# Tuning an antibody Fv against a Streptomyces SsgA family protein

The target was an SsgA family regulator of sporulation and cell division from Streptomyces.

Target sequence: MRSLSLTIHTIPEPKIRVPLKAEFHYAVADPLTVLVELRASPSDVVSWVISRDLLFDGTTEPSGLGDVRLWPSGSGTRRVMYMKLEAHGTSCLLEMDPEPLEKWLLETFALVHPGTELCDVDWHAVTAGLMSD

Starting Fv: VH: DVQLQESGPSLVKPSQTLSLTCSVTGDISLLGRLSWIRKFPGNRLEYMGFVSLSGSTYYNPSLKSRISITRDTSKNQYYLDLNSVTTEDTATYYCANRNLGYWGQGTLVTVSA VL: DIVLTQSPATLSVTPGNSVSLSCRASQSVNDYLHWYQQKSHESPRLLIKYADDLESGIPSRFSGSGSGTDFTLSINSVETEDFGMYFCQQSFNYLKTFGGGTKLEIK

This is the structural model for those sequences.
Amino acid sequence: MRSLSLTIHTIPEPKIRVPLKAEFHYAVADPLTVLVELRASPSDVVSWVISRDLLFDGTTEPSGLGDVRLWPSGSGTRRVMYMKLEAHGTSCLLEMDPEPLEKWLLETFALVHPGTELCDVDWHAVTAGLMSD
Amino acid sequence: DVQLQESGPSLVKPSQTLSLTCSVTGDISLLGRLSWIRKFPGNRLEYMGFVSLSGSTYYNPSLKSRISITRDTSKNQYYLDLNSVTTEDTATYYCANRNLGYWGQGTLVTVSA
Amino acid sequence: DIVLTQSPATLSVTPGNSVSLSCRASQSVNDYLHWYQQKSHESPRLLIKYADDLESGIPSRFSGSGSGTDFTLSINSVETEDFGMYFCQQSFNYLKTFGGGTKLEIK
């Protein structure tokens, strides 16, 4: 199992950036997905299971649909990645550095090579019960 | 580094299927979505579509009824099939990685009776 | 489809002089605009990504600017190896589109 911990930001309003800890977990037993834990405080954690493919594509171009959307944005060497998560009519906008995530995802491809995962798995997993305010 | 190379017939008759292979070597982790692009005489470039790491596809709507992009991950090969070709499909065909940063050398396909 | 219009179609320049190439999009593509060079009998080479981000290994005489609909590729002090075709490309949506190209040729 491989894990990545990043400090990222939630953007509740255009002028406000609030830091939080994001933890990304990848296990060979679940080869198509990444567990993303968003920690607002020691006791407040929200979990999302997101396709590895969708995360990786989102580091360089718009990716996803429906409840999970990712896109890179920004200019020059200060490019960021936005992640928008939606559940039950509530949405959360996150901003992060795509480079550490992209490098970490490349390490997971060395563990389970792309295209050697299980066939016909629905990788677009969004759990509404894990998206709490 | 990742290397991509297109292969297939250089001449196809009208109404037949154009079938090309993209062979990938080197650092496959840089590949991501595998795209097909073609360049017509006169230097016009057209994006044809992609196949993602999960096997999902996207096709240019102008080609949607005729195009198929598939892959064999055990061989690191990606395939383009274009059905019912006409002389207007004469072009140099390229495959490219996810951000179109690495391209194959291209293969010219002529559609002629 | 997002149409990219490049101008001029042909640009003649003496080596050592500087040039600017224009790309205009039919709708905003934010910063998802990339620049390629293609020389005769070669595949396209990525120069600039996301409007202004110089690709690794590309000489610093190349630079990009713009956002939204108006984009510029600049070549400071053109060298003889720079002659060829230049294309812009947008990745705002899945249907990538390319400009018609600008031919940079020796004066």

The site combined a helical face (including D53, F56, D57, L106 and F109), a loop from E61 to L65, a stretch from P72 to R79, and a loop around P114. Target residues carry no prefix here, while H: and L: mark the binder's heavy and light chains. Numbering runs sequentially along each chain and follows no antibody scheme.

All structures and binding effects were computed rather than measured, so they may be mistaken. Each variant was built on the best design so far, the current lead.

## L:Y32->Q

On a quick pass, L:Y32->Q seemed to help predicted binding greatly. The starting design could not be placed reliably on the target. With glutamine at this CDR-L1 position, the Fv settled into a pose with a hydrogen bond from L:Q32 to the backbone of P72. Either that bond or the removal of a bulky ring may have helped. This variant became the current lead.

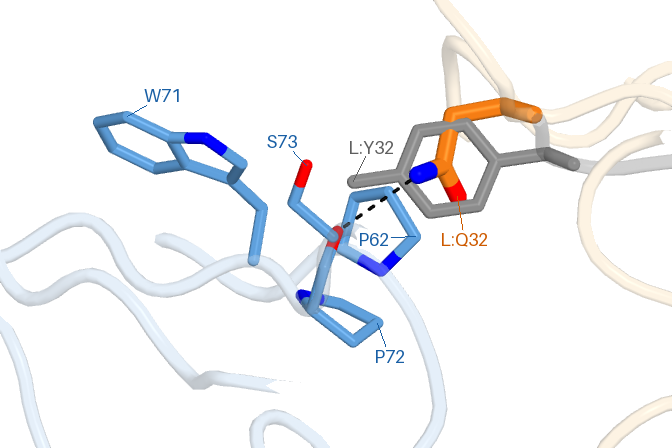
L:Y32->Q near P62, W71, P72 and S73, with the old side chain in gray, the new one in orange and target residues in blue. Only one of the repeated predictions is pictured each time, with dashes for its possible hydrogen bonds; a bond that most other predictions lack is treated as absent in the text.

## H:R33->V

When H:R33->V was introduced, the computed verdict was severe impairment. In CDR-H1, the arginine had formed salt bridges with D57 and E61 and a hydrogen bond to the backbone of P62. Valine is short and uncharged and can do neither, which probably explains why no dependable pose remained. The lead kept its arginine.

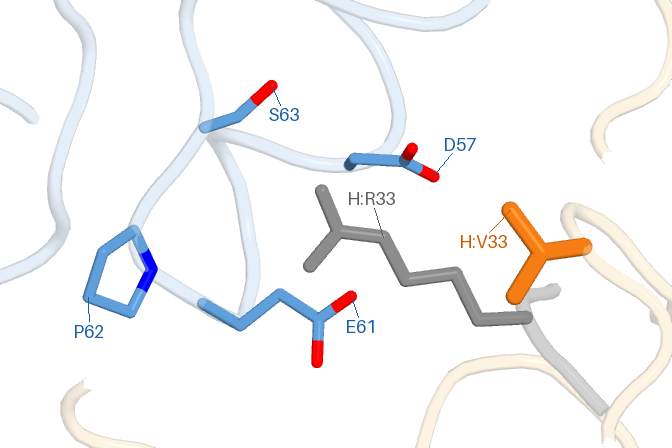
H:R33->V beside D57, E61, P62 and S63.

## H:L53->R/L:K49->Y/L:F92->H

The modelled grip of H:L53->R/L:K49->Y/L:F92->H was far looser than the lead's. H:L53 in CDR-H2 had rested against F56 and P114, framework residue L:K49 had sat near the similarly charged R79, and L:F92 in CDR-L3 had grazed P62.

The variant had no clear pose and was dropped. Putting a charge against a hydrophobic patch was a plausible cause, but the three mutations were not tested separately.

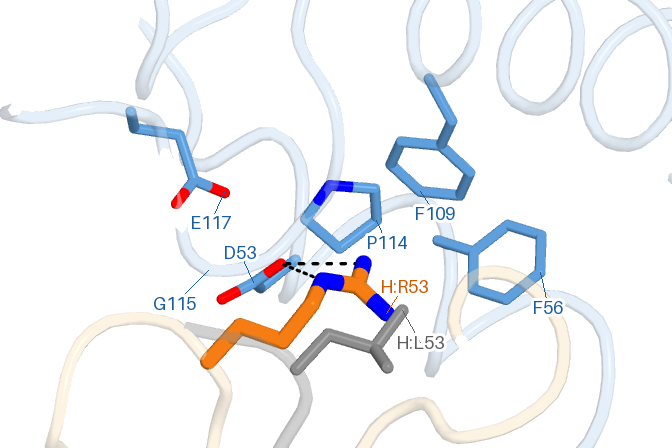
H:L53->R among target residues including D53, F56, F109 and P114.

## L:K96->H

Predicted affinity after L:K96->H stood below that of the current lead. The CDR-L3 lysine had made a salt bridge with E61, whereas histidine offered only a hydrogen bond. Elsewhere, H:R71 lost its hydrogen bond to the P114 backbone. Histidine is shorter and mostly neutral, so the result suggested that E61 prefers a fully charged partner. Lysine stayed.

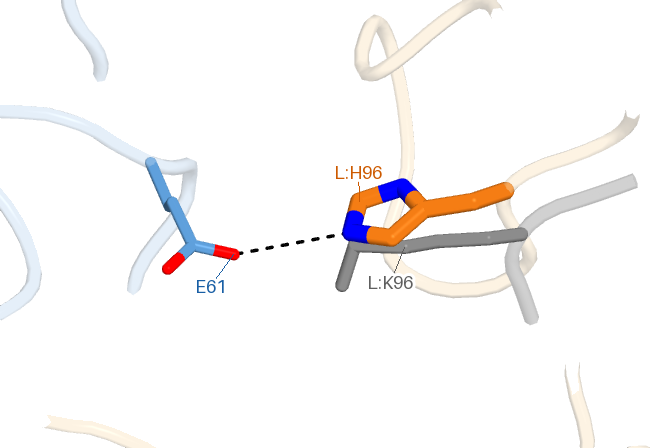
L:K96->H next to E61.

## H:I28->L/H:N99->G

H:I28->L/H:N99->G was, by prediction, probably a neutral change. Neither side chain at H:28 in CDR-H1 held a lasting contact. In CDR-H3, H:N99 had only brushed T60 and E61, while glycine bonded to E61 through its own backbone.

H:S54 gained a backbone hydrogen bond to D53, and H:R71 lost its bond to P114. These shifts brought no clear net gain, and the pair was not carried forward.

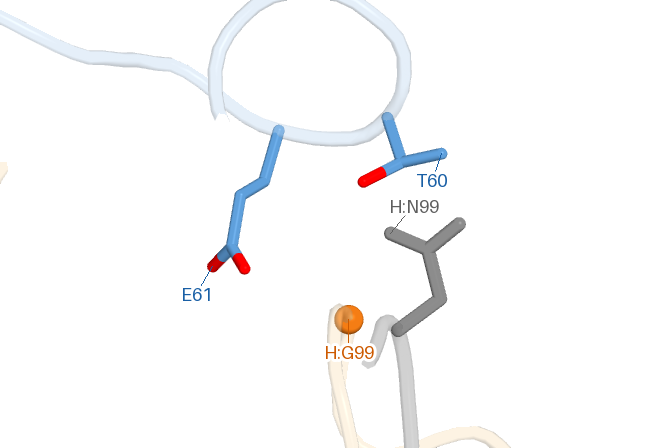
H:N99->G beside T60 and E61.

## H:N99->G/L:D53->Q/L:F92->L

The binder carrying H:N99->G/L:D53->Q/L:F92->L was predicted to outperform the current lead. H:G99 again made its backbone hydrogen bond to E61. In CDR-L2, L:Q53 kept the aspartate's bond to the G76 backbone but leaned on G74 instead of S75, and L:Y50 gained packing against S73 and G74. L:L92 skimmed P62 as the phenylalanine had.

The H:R71 bond to P114 disappeared again, so it appeared dispensable. No single mutation could claim the gain, and all three entered the lead.

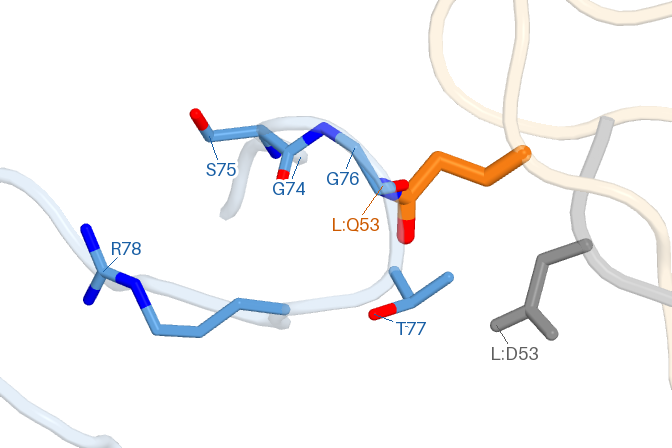
L:D53->Q along the target stretch from G74 to R78.

## H:S52->P/H:S54->N/L:Y94->F

A first look at H:S52->P/H:S54->N/L:Y94->F suggested heavy damage to predicted binding. Both CDR-H2 serines had hydrogen-bonded to D53. L:Y94 in CDR-L3 had lain against P62 and S63 while bonding to the G64 backbone.

Proline removes a hydroxyl and constrains the backbone, asparagine needs more room than serine, and phenylalanine lacks tyrosine's hydroxyl. Any of these could explain why the model no longer found a convincing pose. The lead was unchanged.

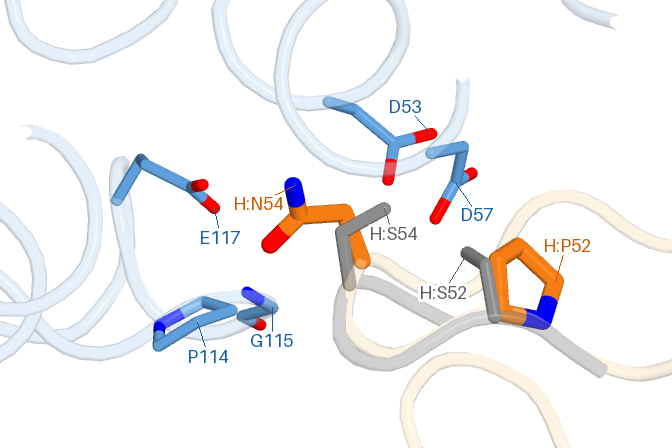
H:S54->N and H:S52->P laid onto the earlier design's pose, near D53, D57 and P114.

## L:Q32->R/L:N93->S/L:Y94->L

With L:Q32->R/L:N93->S/L:Y94->L in place, the expected result was much weaker binding. L:Q32 had bonded to the P72 backbone, L:N93 had lightly touched P62, and L:Y94 had engaged P62 through G64.

The variant could not be docked with confidence and was set aside. Losing the tyrosine or returning a large side chain to L:32 might have been responsible, though neither was isolated.

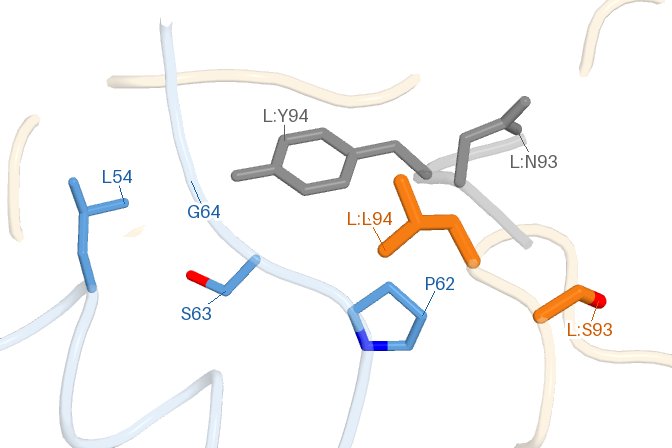
L:Y94->L and L:N93->S near target residues L54, P62, S63 and G64.

## L:L95->Q

The L:L95->Q variant's predicted grip was neither tighter nor looser than before. Although this CDR-L3 position lies between L:Y94 and L:K96, neither leucine nor glutamine engaged the target consistently, which probably made the swap harmless. The lead retained leucine.

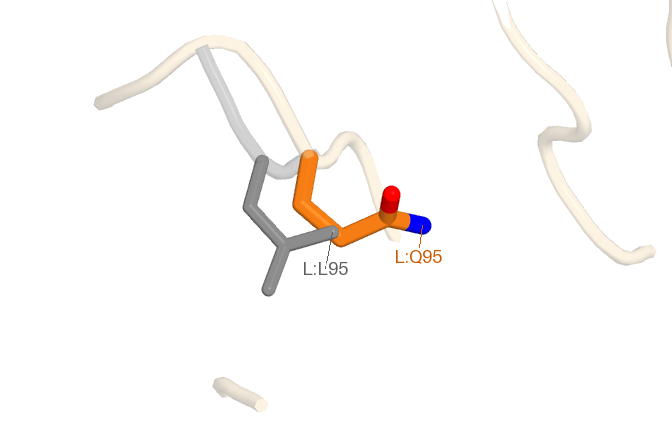
L:L95->Q, with no target residue close enough to draw.

## H:G99->N/H:G101->D/L:Q53->D

Computed affinity after H:G99->N/H:G101->D/L:Q53->D fell far below that of the current lead. The contacts did not explain this. H:N99 kept the backbone bond to E61, and H:101 in CDR-H3 had no stable contact before or after. L:D53 traded the G76 bond for bonds to S75 and even a salt bridge with R78.

Partly burying the added carboxylates may have carried a cost, but that is conjecture. An extra salt bridge did not guarantee a better prediction, and none of these mutations was kept.

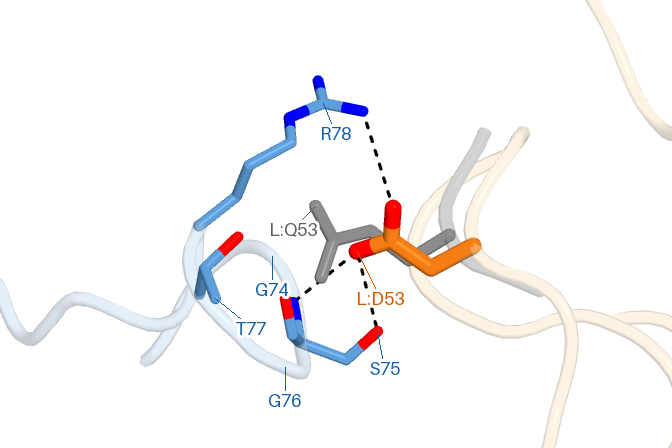
L:Q53->D beside G74, S75, G76, T77 and R78.

## H:S29->K

H:S29->K went down as probably neutral for predicted binding. Serine and lysine at this CDR-H1 position both rested against L106, and the added charge found no salt-bridge partner. The lead stayed as it was.

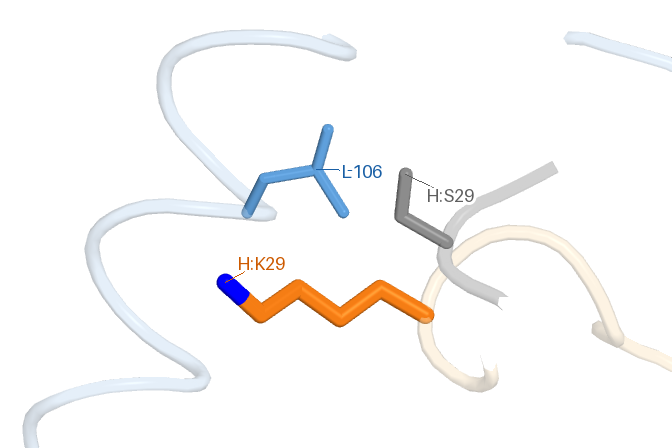
H:S29->K next to target residue L106.

## H:I28->L/H:G101->A

Carrying H:I28->L/H:G101->A, the binder beat the current lead in modelled binding. Neither position held a steady contact before or after, but H:R98 gained packing against F56 and a hydrogen bond to T59.

The effect may have been indirect, since alanine restricts a loop more than glycine does. H:I28->L had earlier been part of a neutral pair, but neither mutation was tested alone. Both joined the lead.

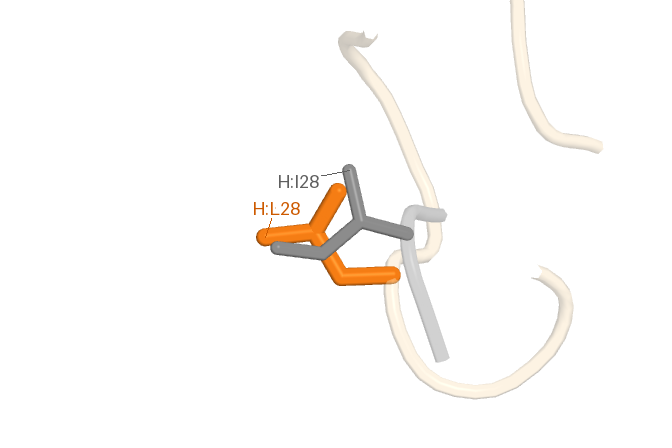
H:I28->L, with no target residue within drawing distance.

## H:S29->K/H:S56->D/L:Q32->A

In brief, H:S29->K/H:S56->D/L:Q32->A seemed to help predicted binding. H:K29 stayed against L106, H:D56 in CDR-H2 gave up the serine's faint touch on D53, and L:A32 lost the bond to P72.

Elsewhere, H:R33 and H:S54 gained backbone hydrogen bonds to D57 and D53 respectively, and L:D52 settled against S75. In exchange, H:L53 lost its packing with F56, L:Y50 its packing with S73, and H:R98 its bond to T59.

The interface seemed to have reseated, though the cause could not be assigned to one mutation. The glutamine's bond was evidently not essential, hinting that shedding bulk at L:32 had mattered more. All three mutations were carried forward.

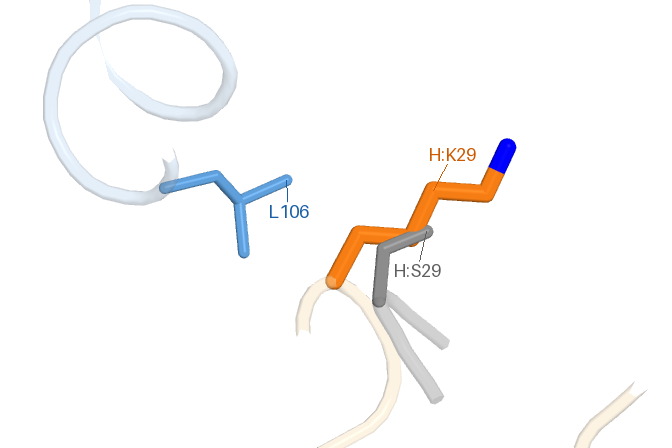
The H:S29->K mutation of this variant, beside target residue L106.

## H:R33->K

Once H:R33->K was introduced, the predicted verdict was a large loss of binding. Lysine kept the packing and backbone bond with D57, as well as the bond to P62. It lost the salt bridges to D57 and E61 and the hydrogen bond to S63. H:L53 also came away from F109, while H:L30 gained contact with L106.

Positive charge alone was apparently insufficient. Arginine's broad guanidinium group can reach several partners at once in a way that lysine's single amine cannot easily match. Arginine remained in the lead.

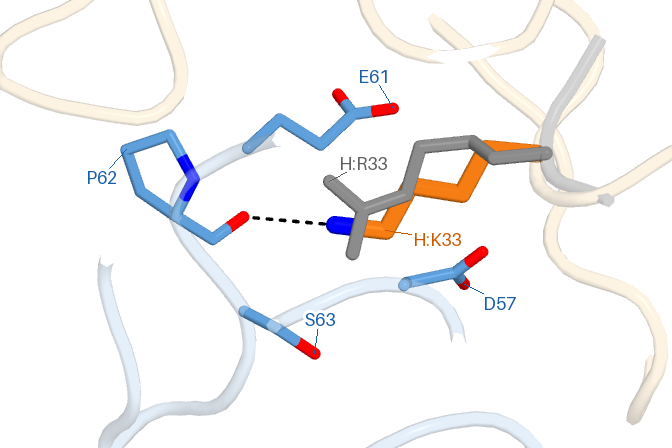
H:R33->K among D57, E61, P62 and S63.

## L:N30->D

The L:N30->D variant's computed grip was tighter than before. Neither residue at this CDR-L1 position made a persistent contact, so direct interactions did not account for the gain. Longer-range electrostatics or a shift in loop shape might have contributed. The variant became the current lead.

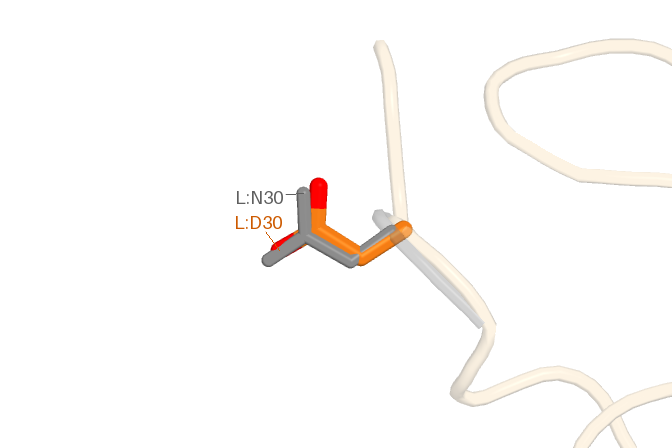
L:N30->D, with no target residue near enough to appear.

## H:L53->F/L:Y94->F

Expected affinity after H:L53->F/L:Y94->F stood far below that of the current lead. H:L53 had nestled against D53, F109 and P114, but phenylalanine retained only P114. L:Y94 had pressed against S63 and L65 and bonded to the G64 backbone, whereas L:F94 merely grazed P62 and G64. H:R33 also lost its bond to S63.

A poorly fitting ring and a missing hydroxyl were both plausible causes. Neither mutation was kept.

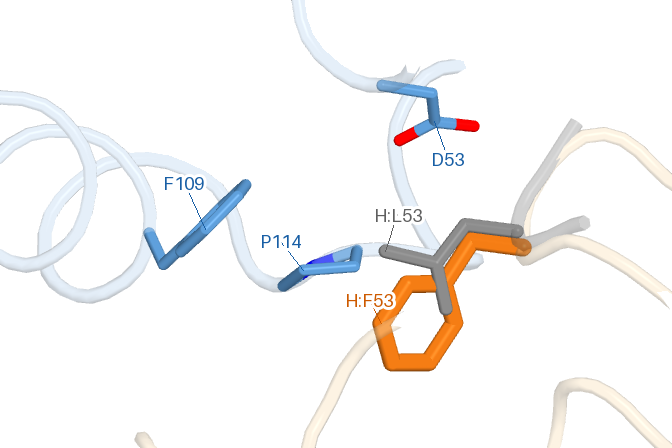
H:L53->F beside D53, F109 and P114.

## The final design

The best design overall was the lead produced by L:N30->D, predicted to bind far better than the start. It carried H:I28->L/H:S29->K/H:S56->D/H:N99->G/H:G101->A and L:N30->D/L:Y32->A/L:D53->Q/L:F92->L, and its modelled interface was confident.

Final Fv: VH: DVQLQESGPSLVKPSQTLSLTCSVTGDLKLLGRLSWIRKFPGNRLEYMGFVSLSGDTYYNPSLKSRISITRDTSKNQYYLDLNSVTTEDTATYYCANRGLAYWGQGTLVTVSA VL: DIVLTQSPATLSVTPGNSVSLSCRASQSVDDALHWYQQKSHESPRLLIKYADQLESGIPSRFSGSGSGTDFTLSINSVETEDFGMYFCQQSLNYLKTFGGGTKLEIK

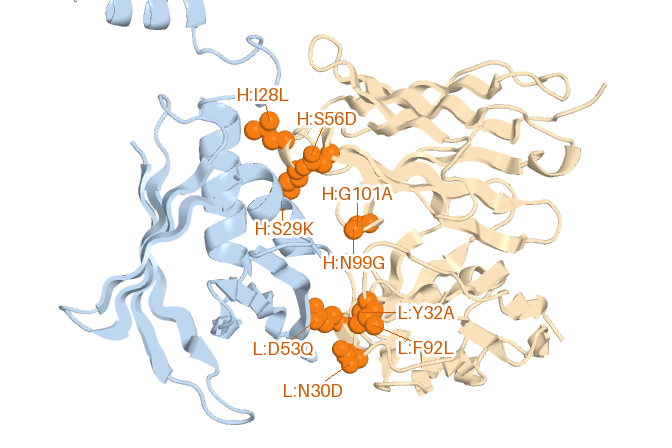
The whole final complex, with the target in pale blue, the binder in pale orange and side chains that differ from the start as orange spheres.

## What this target wants from a binder

Most clearly, the predictions favor specific positive partners for the acidic D57 and E61: arginine at H:33 to bridge both, and lysine at L:96 to pair with E61. Single mutations support both choices.

They also favor leucine at H:53 against F109 and P114, serines at H:52 and H:54 near D53, and tyrosine at L:94 to reach the G64 backbone. Every variant that changed these fared far worse, though always alongside other mutations.

In the final model, H:L28, H:L31 and H:R98 covered A110, F109 and F56 respectively, with H:R98 also bridging to E102. H:G99 offered its backbone to E61, L:Y50 rested on P72, and the polar L:D31, L:D52 and L:Q53 hydrogen-bonded along S73 to G76. A modest side chain seemed to suit L:32, and aspartate was preferred to asparagine at L:30 despite making no steady contact.

The predictions argue against bulk at L:32, a charged or aromatic residue at H:53, and removing the hydroxyls that face D53 and G64. They also warn against trusting a swap because it looks conservative, since even lysine could not stand in for H:R33.